# Side-chain requirements for a minibinder to a DRTGG domain protein

The target is a DRTGG domain-containing protein from a Desulfobacteraceae bacterium, and the sequence used may represent one domain of it. Its site is a mostly helical surface on which hydrophobic side chains lie among polar and charged ones.

Target sequence: MISLCPLCLCGEYRKQSITMKLEEIKNILQCEVLTPEMDLSLEVNTVLASDGMSEILAFHSPGALMITGLTNIQSVRTADIADVRAIVYIRDKRPHEKTVDLARQKKIPVLATSLGMFDVCGLLREKGLKGAM

Starting minibinder, 67 residues: DNKERVKRLLKLAKKLVEANEEDVDDDKRKRAKKILKEAEKIVDKMPSENALYAAMDLIDKLFIILD

Backbone model:
Amino acid sequence: MISLCPLCLCGEYRKQSITMKLEEIKNILQCEVLTPEMDLSLEVNTVLASDGMSEILAFHSPGALMITGLTNIQSVRTADIADVRAIVYIRDKRPHEKTVDLARQKKIPVLATSLGMFDVCGLLREKGLKGAM
Amino acid sequence: DNKERVKRLLKLAKKLVEANEEDVDDDKRKRAKKILKEAEKIVDKMPSENALYAAMDLIDKLFIILD
């Protein structure tokens, strides 16, 4: 009978700050890219997950990935002001064309996923991304 | 430090009002500026922990006005 002794990987992962390309995030979350002309090689290292735009502003983290279900134009205005690098809209919610056009103007890639907030946050946290909040 | 976070929140909220300026009428613009002034006063008068949540509550109202 062979006994497997698993190696414990504890103790070091709180010191690691990882980055992840938007293309990898797209694949993990099975996203549709709403701004397909934009480069997905951009990287993020933190996640701002909220439907509350005051929280996005309050916990401002430049270069973050924003996860939200709020599709009105304030989501993109808030993302621009908070120096967010990209937006993922959850639950197949889709912003109006004017909102996507503003994201293009501000050079903020926008994606959509069918996943809900908990599953998105869980998958990204499992990959090592940290929350800003 | 929550005090610095509130100051940054208010600075960013002012930029949000500016970004909306051409899309809102004069009534909404005046109401939004009043919210910002009230938020500044609360920051000066409250302990830093309570000030953050109070400021966020006022900025949530700001987003309602701008919608």

All structures here are predicted, and every effect reflects how a model scores the interface rather than a measurement.

The binder's first helix runs from target Ala58 and Phe59, past Leu57, His60 and Ile81, to Arg77. Its third helix covers target Met53, Ser54, Glu55 and Gln74. Each design is compared with the parent sequence, meaning the best so far, and its replacements are carried forward only where stated.

## Hydrophobic contacts along the first and third helices

The first design changes binder Leu12 to Phe and Phe63 to Tyr, and ranks level with the parent sequence. Phe12 lies against target Leu57, His60 and Ile81, as the leucine does. Tyr63 keeps the ring's contacts with target Met53, Leu57 and Gln74, and its hydroxyl adds a hydrogen bond to Thr78, without evident benefit.

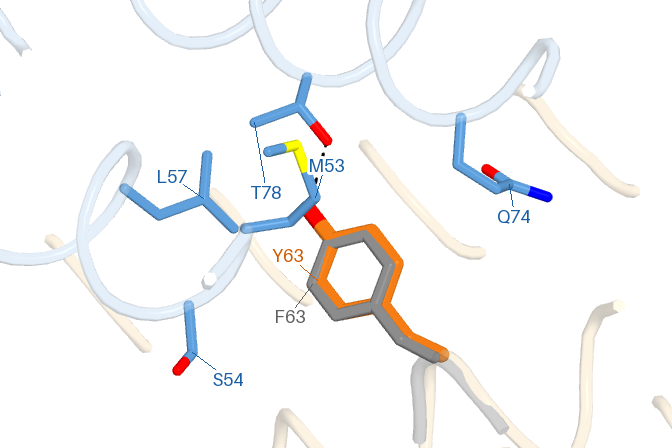
Binder Phe63 to Tyr, with the old side chain gray, the new one orange, and target Met53, Ser54, Leu57, Gln74 and Thr78 blue. Dashes in these pictures mark polar contacts in a single prediction; a bond that most other predictions lack is treated as absent in the text.

Replacing Leu52 to Phe and Ile59 to Val leaves computed binding about the same. The ring rests on target Ala58 and Phe59, which the leucine only grazes, but binder Arg5 loses its packing there, so the effects may cancel. Val59 still meets target Ser54.

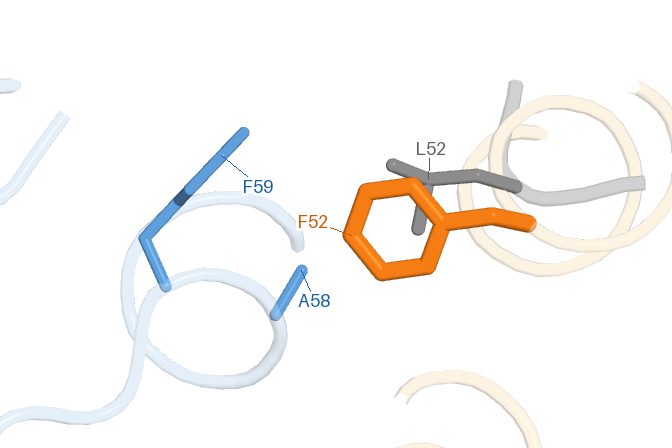
Binder Leu52 to Phe beside target Ala58 and Phe59.

With Lys3 to Leu and Met56 to Ile, the prediction scarcely moves. Position 3 has no lasting contact with the target in either form. The shorter, branched Ile56 keeps target Ala58 and Phe59 but gives up Glu55, while binder Leu52 and Phe63 pick up target Phe59 and Ser54 respectively.

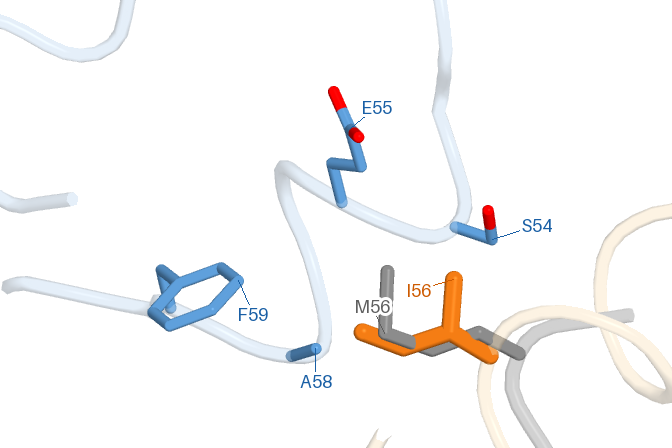
Binder Met56 to Ile with target Ser54, Glu55, Ala58 and Phe59.

A design combining Arg5 to Gln with Phe63 to Tyr is comparable by the score. Glutamine preserves the hydrogen bond to the backbone of target Ala58 but not arginine's packing on Ala58 and Phe59, suggesting that this packing is dispensable. Tyr63 again bonds to target Thr78.

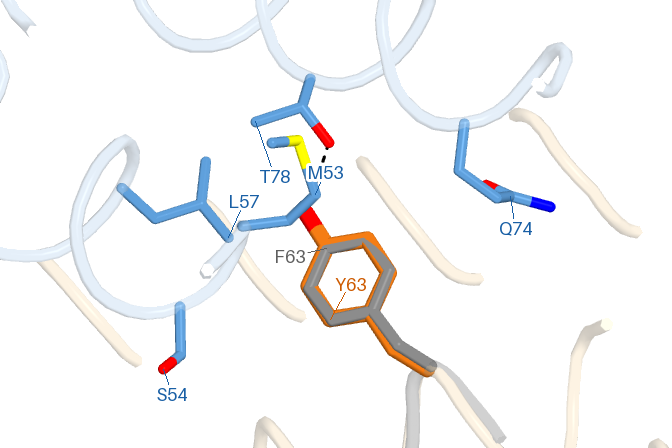
Binder Phe63 to Tyr among target Met53, Ser54, Leu57, Gln74 and Thr78.

Leu9 to Asp, together with Ile59 to Leu, is predicted to weaken binding greatly. Leu9 covers target Leu57 and Ala58, whereas aspartate reaches only Ala58 and probably pays to place a charge against a nonpolar surface. Leu59 also nearly loses target Ser54, so either replacement may contribute.

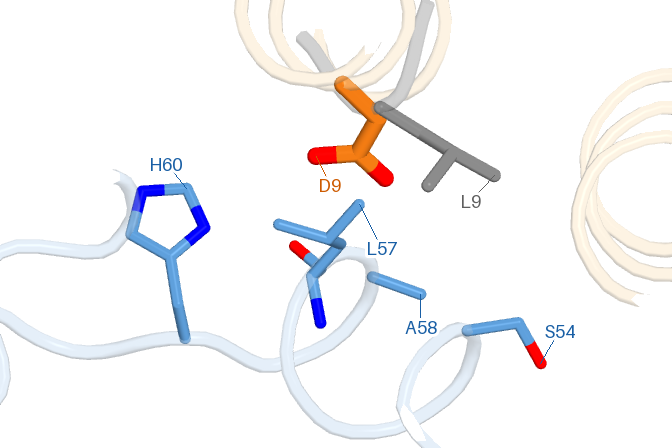
Binder Leu9 to Asp near target Ser54, Leu57, Ala58 and His60.

The design with Arg5 to Tyr, Leu12 to Glu, Met56 to Ala and Phe63 to Trp comes out far behind in the prediction. It cannot be placed reliably on the target, so its contacts are unknown. Charging, shortening and enlarging hydrophobic interface residues all at once plausibly spoils the fit.

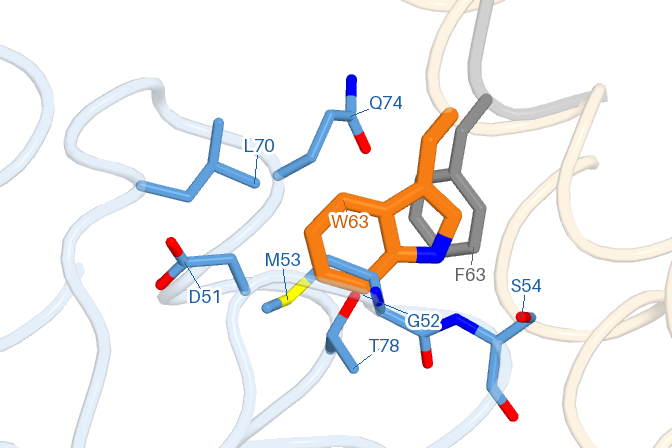
Binder Phe63 to Trp, overlaid on the parent's pose, with target Asp51, Gly52, Met53, Ser54, Leu70, Gln74 and Thr78.

## The first helix beside target Leu57, His60 and Arg77

After Leu9 to Tyr and Asp23 to Glu, computed binding goes down. Tyr9 keeps target Leu57 and Ala58 and adds a hydrogen bond to the Ser54 backbone, but binder Leu12 loses target Leu57, perhaps crowded out by the ring. Glu23 preserves the salt bridge to target Arg77.

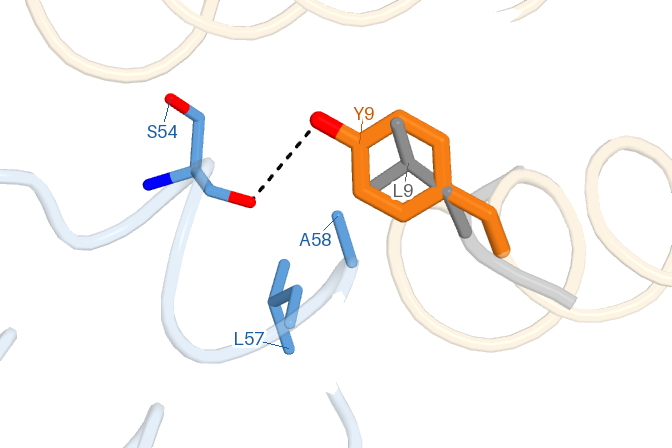
Binder Leu9 to Tyr with target Ser54, Leu57 and Ala58.

Arg8 to Tyr with Asn20 to His ranks far worse. Tyr8 stays against target His60 and adds a hydrogen bond to it, while His20 reproduces asparagine's bonds to target Gln74 and Arg77. The contacts do not explain the loss.

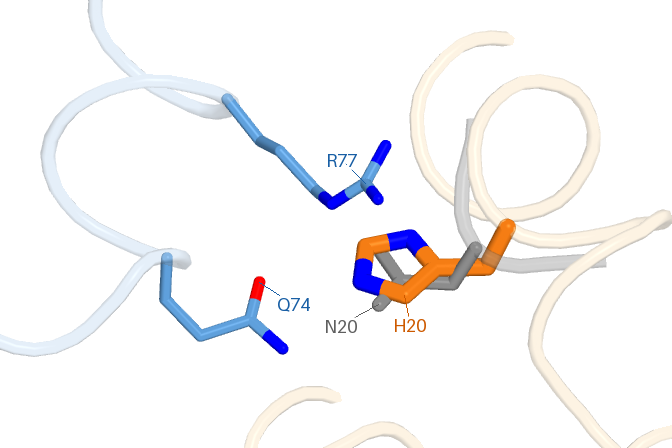
Binder Asn20 to His beside target Gln74 and Arg77.

## Packing around target Ala58 and Phe59

A design carrying Met56 to Tyr and Phe63 to Tyr is inferior by the score. Flexible methionine spans target Glu55, Ala58 and Phe59, but Tyr56 meets only Ala58, and binder Arg5 loses its packing. Tyr63 bonds to target Thr78 while trading Leu57 for Ser54. Because earlier designs tolerate Tyr63, the ring at 56 is the likelier cause.

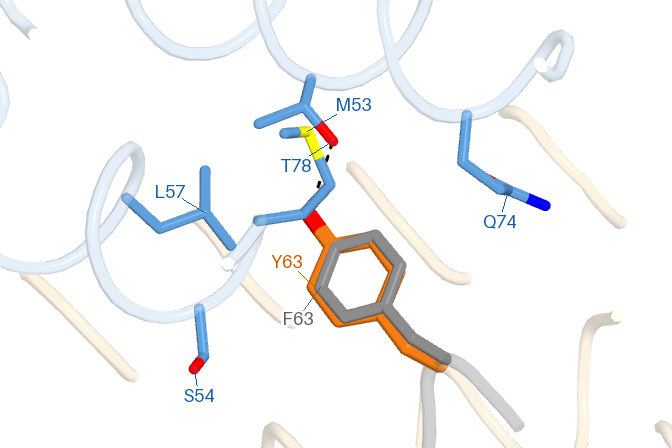
Binder Phe63 to Tyr facing target Met53, Ser54, Leu57, Gln74 and Thr78.

Together, Leu12 to Phe, Met46 to Leu, Leu52 to Phe and Phe63 to Tyr are predicted to strengthen binding, and this design becomes the parent sequence. Phe12 retains target Leu57, His60 and Ile81, Phe52 settles on Ala58, and Tyr63 bonds to Thr78. Binder Ala19 now packs against target Arg77 and bonds to it through its own backbone, although binder Arg5 loses its packing and Met56 leaves target Phe59.

Position 46, in a loop, has no steady target contact before or after. Since the aromatic replacements bring no gain in earlier designs, the benefit may come from their combination, from an indirect effect of Leu46, or from both.

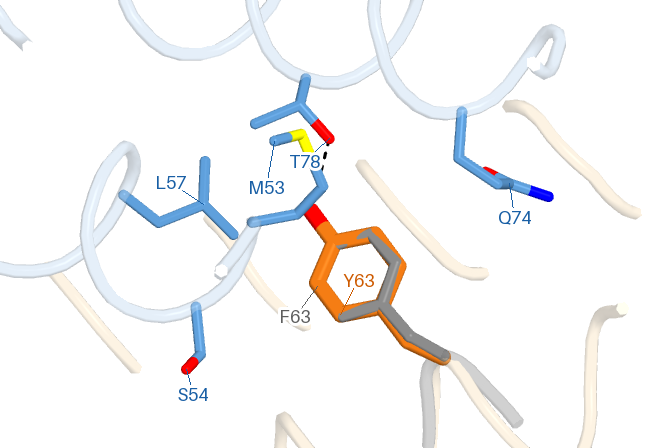
Binder Phe63 to Tyr with target Met53, Ser54, Leu57, Gln74 and Thr78.

Arg8 to Thr and Asp25 to Asn make no appreciable difference to the ranking. Threonine only brushes target His60, on which arginine rests, and loop position 25 stays out of the interface. Binder Phe52 and Met56 both gain target Phe59, possibly in compensation.

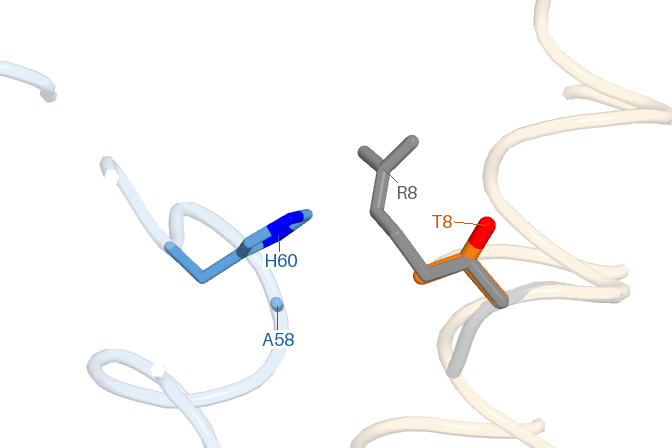
Binder Arg8 to Thr near target Ala58 and His60.

## The surface from target Gln74 to Ile81

With Phe12 to Tyr, Ala19 to Tyr, Asp23 to Ser and Tyr63 to Phe, computed binding falls sharply. Tyr12 adds a hydrogen bond to target His60, and Tyr19 reaches target Asp80, Ile81 and Lys106, bonding to Asp80. However, target Arg77 loses both the salt bridge and the backbone bond from position 19, and Phe63 cannot bond to target Thr78. Broader contact apparently fails to make up for these polar interactions.

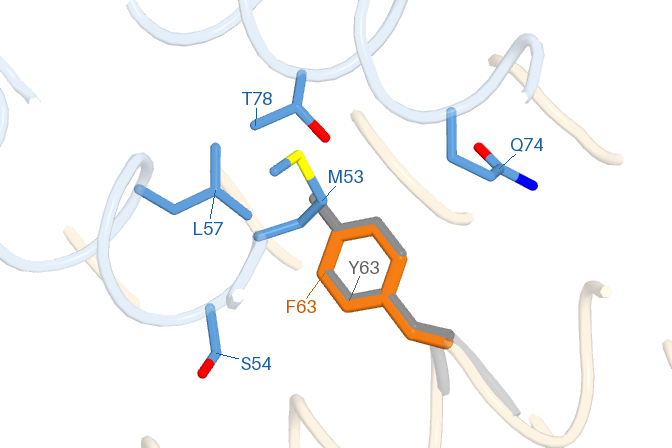
Binder Tyr63 to Phe among target Met53, Ser54, Leu57, Gln74 and Thr78.

The combination of Leu16 to Ile, Phe52 to Met, Tyr63 to His and Leu66 to Phe is far inferior by the score. Ile16 draws back from target Ile81, Met52 leaves Ala58, and the smaller, more polar His63 loses Leu57 and Thr78. Position 66 remains marginal. Binder Arg5 regains contacts, but the thinner packing elsewhere probably outweighs them.

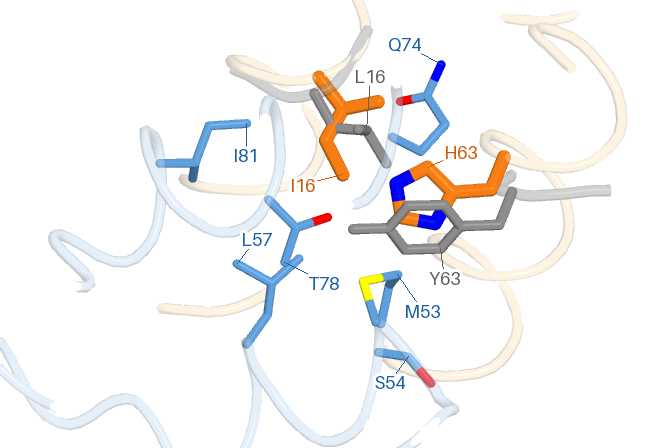
Binder Tyr63 to His and Leu16 to Ile with target Met53, Ser54, Leu57, Gln74, Thr78 and Ile81.

Phe12 to Leu, Asp23 to Glu, Met56 to Ile and Asp67 to Gln come out about even in the prediction. Leu12 covers the same target residues as the ring, and Glu23 maintains the salt bridge, although binder Ala19 loses target Arg77. Ile56 exchanges target Glu55 for Ser54, and position 67 gives up only glancing contacts. Preserving the hydrophobic or acidic character of the main contacts seems sufficient here.

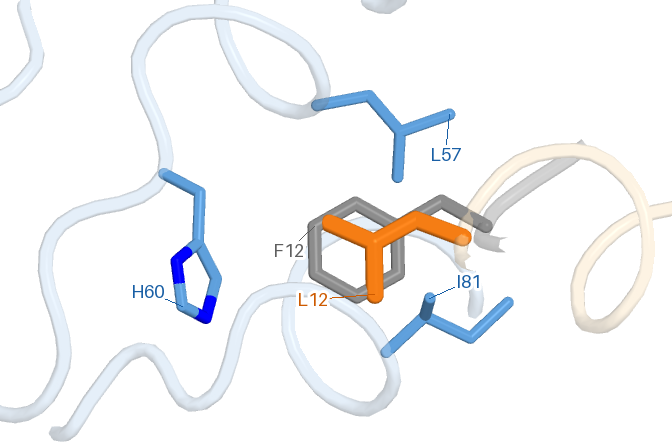
Binder Phe12 to Leu beside target Leu57, His60 and Ile81.

A design with Phe12 to Leu, Leu16 to Met, Asn20 to Ala and Leu66 to Phe ranks much worse. Leu12 again keeps its contacts, but Met16 only skims target Ile81, and alanine cannot make asparagine's hydrogen bonds to target Gln74 and Arg77. Positions 16 and 20 are thus the probable sources of the loss, which occurs despite a new bond from the Phe66 backbone to target Gln74.

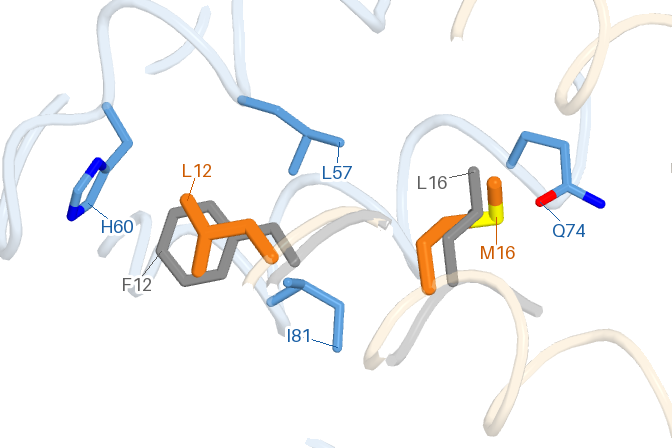
Binder Phe12 to Leu and Leu16 to Met with target Leu57, His60, Gln74 and Ile81.

Leu16 to Ala, Asp23 to Ala, Phe52 to Met and Leu66 to Asn are predicted to weaken binding severely. No trustworthy arrangement of the complex emerges. The alanines remove side chains that serve target Ile81 and Arg77 in the parent sequence, which is a plausible but unconfirmed explanation.

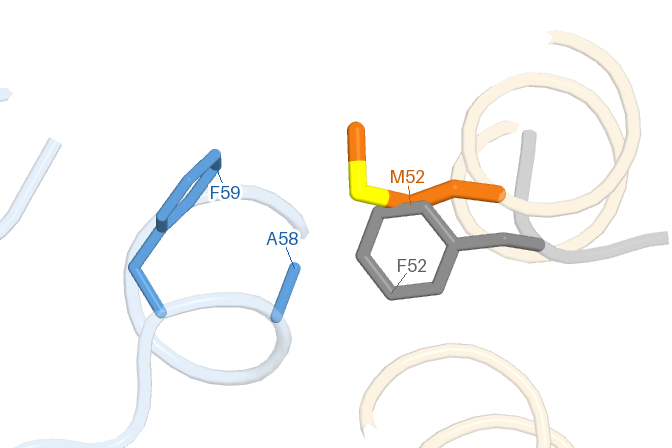
Binder Phe52 to Met with target Ala58 and Phe59.

## The edge at target His60 and the binder's second helix

With Arg8 to Thr and Ala39 to Ile, computed binding goes up, and both replacements enter the parent sequence. Thr8 largely withdraws from target His60, while binder Phe52 and Met56 gain target Phe59. The same shifts bring no benefit when Thr8 is paired with Asn25, which points toward Ile39. Like the alanine it replaces, this second-helix residue has no steady target contact, so it may act through packing within the binder.

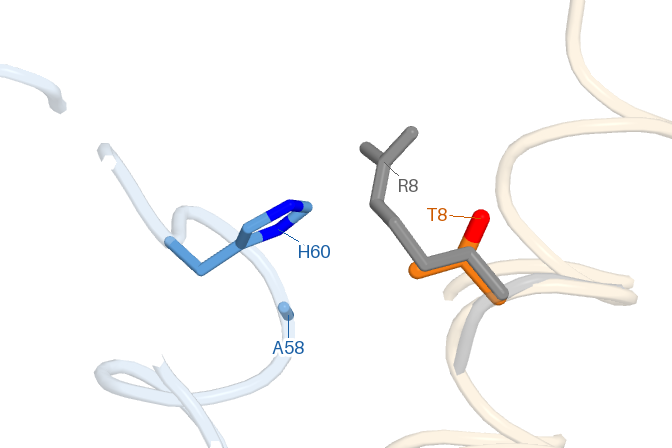
Binder Arg8 to Thr beside target Ala58 and His60.

## The third helix over target Ser54

The design with Asp23 to Gln, Phe52 to Gln, Asp60 to Glu and Asp67 to Lys comes out behind in the prediction. Gln23 reduces the salt bridge with target Arg77 to a hydrogen bond, and polar Gln52 hardly reaches target Ala58 and Phe59. These losses probably outweigh Glu60's added packing and bonding at target Ser54. Lys67 makes no lasting contact.

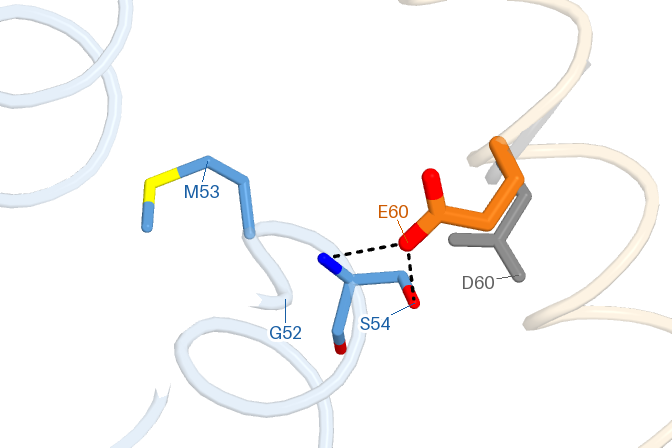
Binder Asp60 to Glu near target Gly52, Met53 and Ser54.

Asp23 to Glu, Phe52 to Leu, Met56 to Trp and Tyr63 to Leu together rank far worse. The salt bridge survives, and Trp56 adds packing and a hydrogen bond at target Ser54. Leu52, however, loses target Ala58, and Leu63 touches only target Met53 and Ser54, abandoning Leu57, Gln74 and Thr78. Removing the ring at 63 is a likely cause, though tryptophan's bulk may also matter.

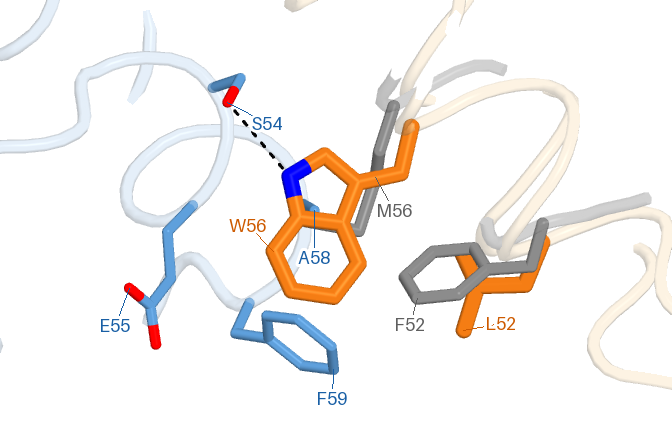
Binder Met56 to Trp and Phe52 to Leu with target Ser54, Glu55, Ala58 and Phe59.

## The interface as a whole

The best design carries Arg8 to Thr, Leu12 to Phe, Ala39 to Ile, Met46 to Leu, Leu52 to Phe and Phe63 to Tyr. It ranks better than the start, and its interface is predicted with confidence.

Final sequence: DNKERVKTLLKFAKKLVEANEEDVDDDKRKRAKKILKEIEKIVDKLPSENAFYAAMDLIDKLYIILD

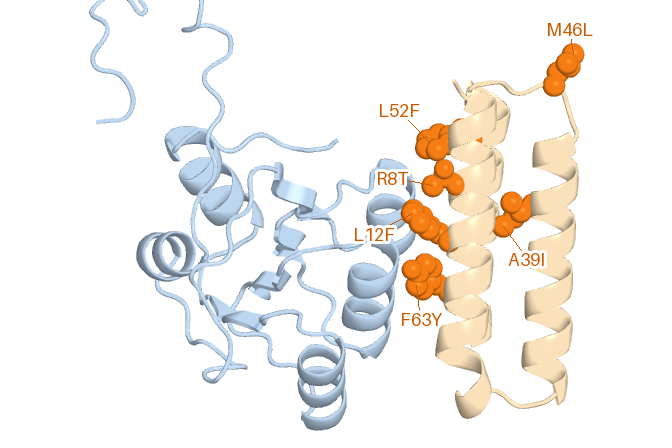
The final complex, with the target pale blue, the binder pale orange, and side chains that differ from the start as orange spheres.

The predictions favor a hydrophobic face on the binder's first helix: Leu9 against target Leu57 and Ala58, Phe or Leu at 12 against target Leu57, His60 and Ile81, and Leu16 on target Ile81. Around target Arg77 they favor a small Ala19, a hydrogen-bonding Asn20, and Asp or Glu at 23.

On the third helix, the preferred residues are Phe52 and Met56 over target Ala58 and Phe59, with Ile tolerated at 56. Binder Ile59 and Asp60 meet target Ser54, and Tyr63 combines aromatic packing on target Met53, Leu57 and Gln74 with a bond to Thr78. Binder Ile39 and Leu46 accompany the gains from outside the interface.

Because replacements come in groups, the cautions are inferences. The predictions disfavor charge at binder position 9 or 12, large rings at 9, 19 or 56, replacing Leu16 or Asn20, neutralizing position 23, and His or Leu at 63. Extra hydrogen bonds are a poor guide by themselves, since several designs gain them and still rank far worse.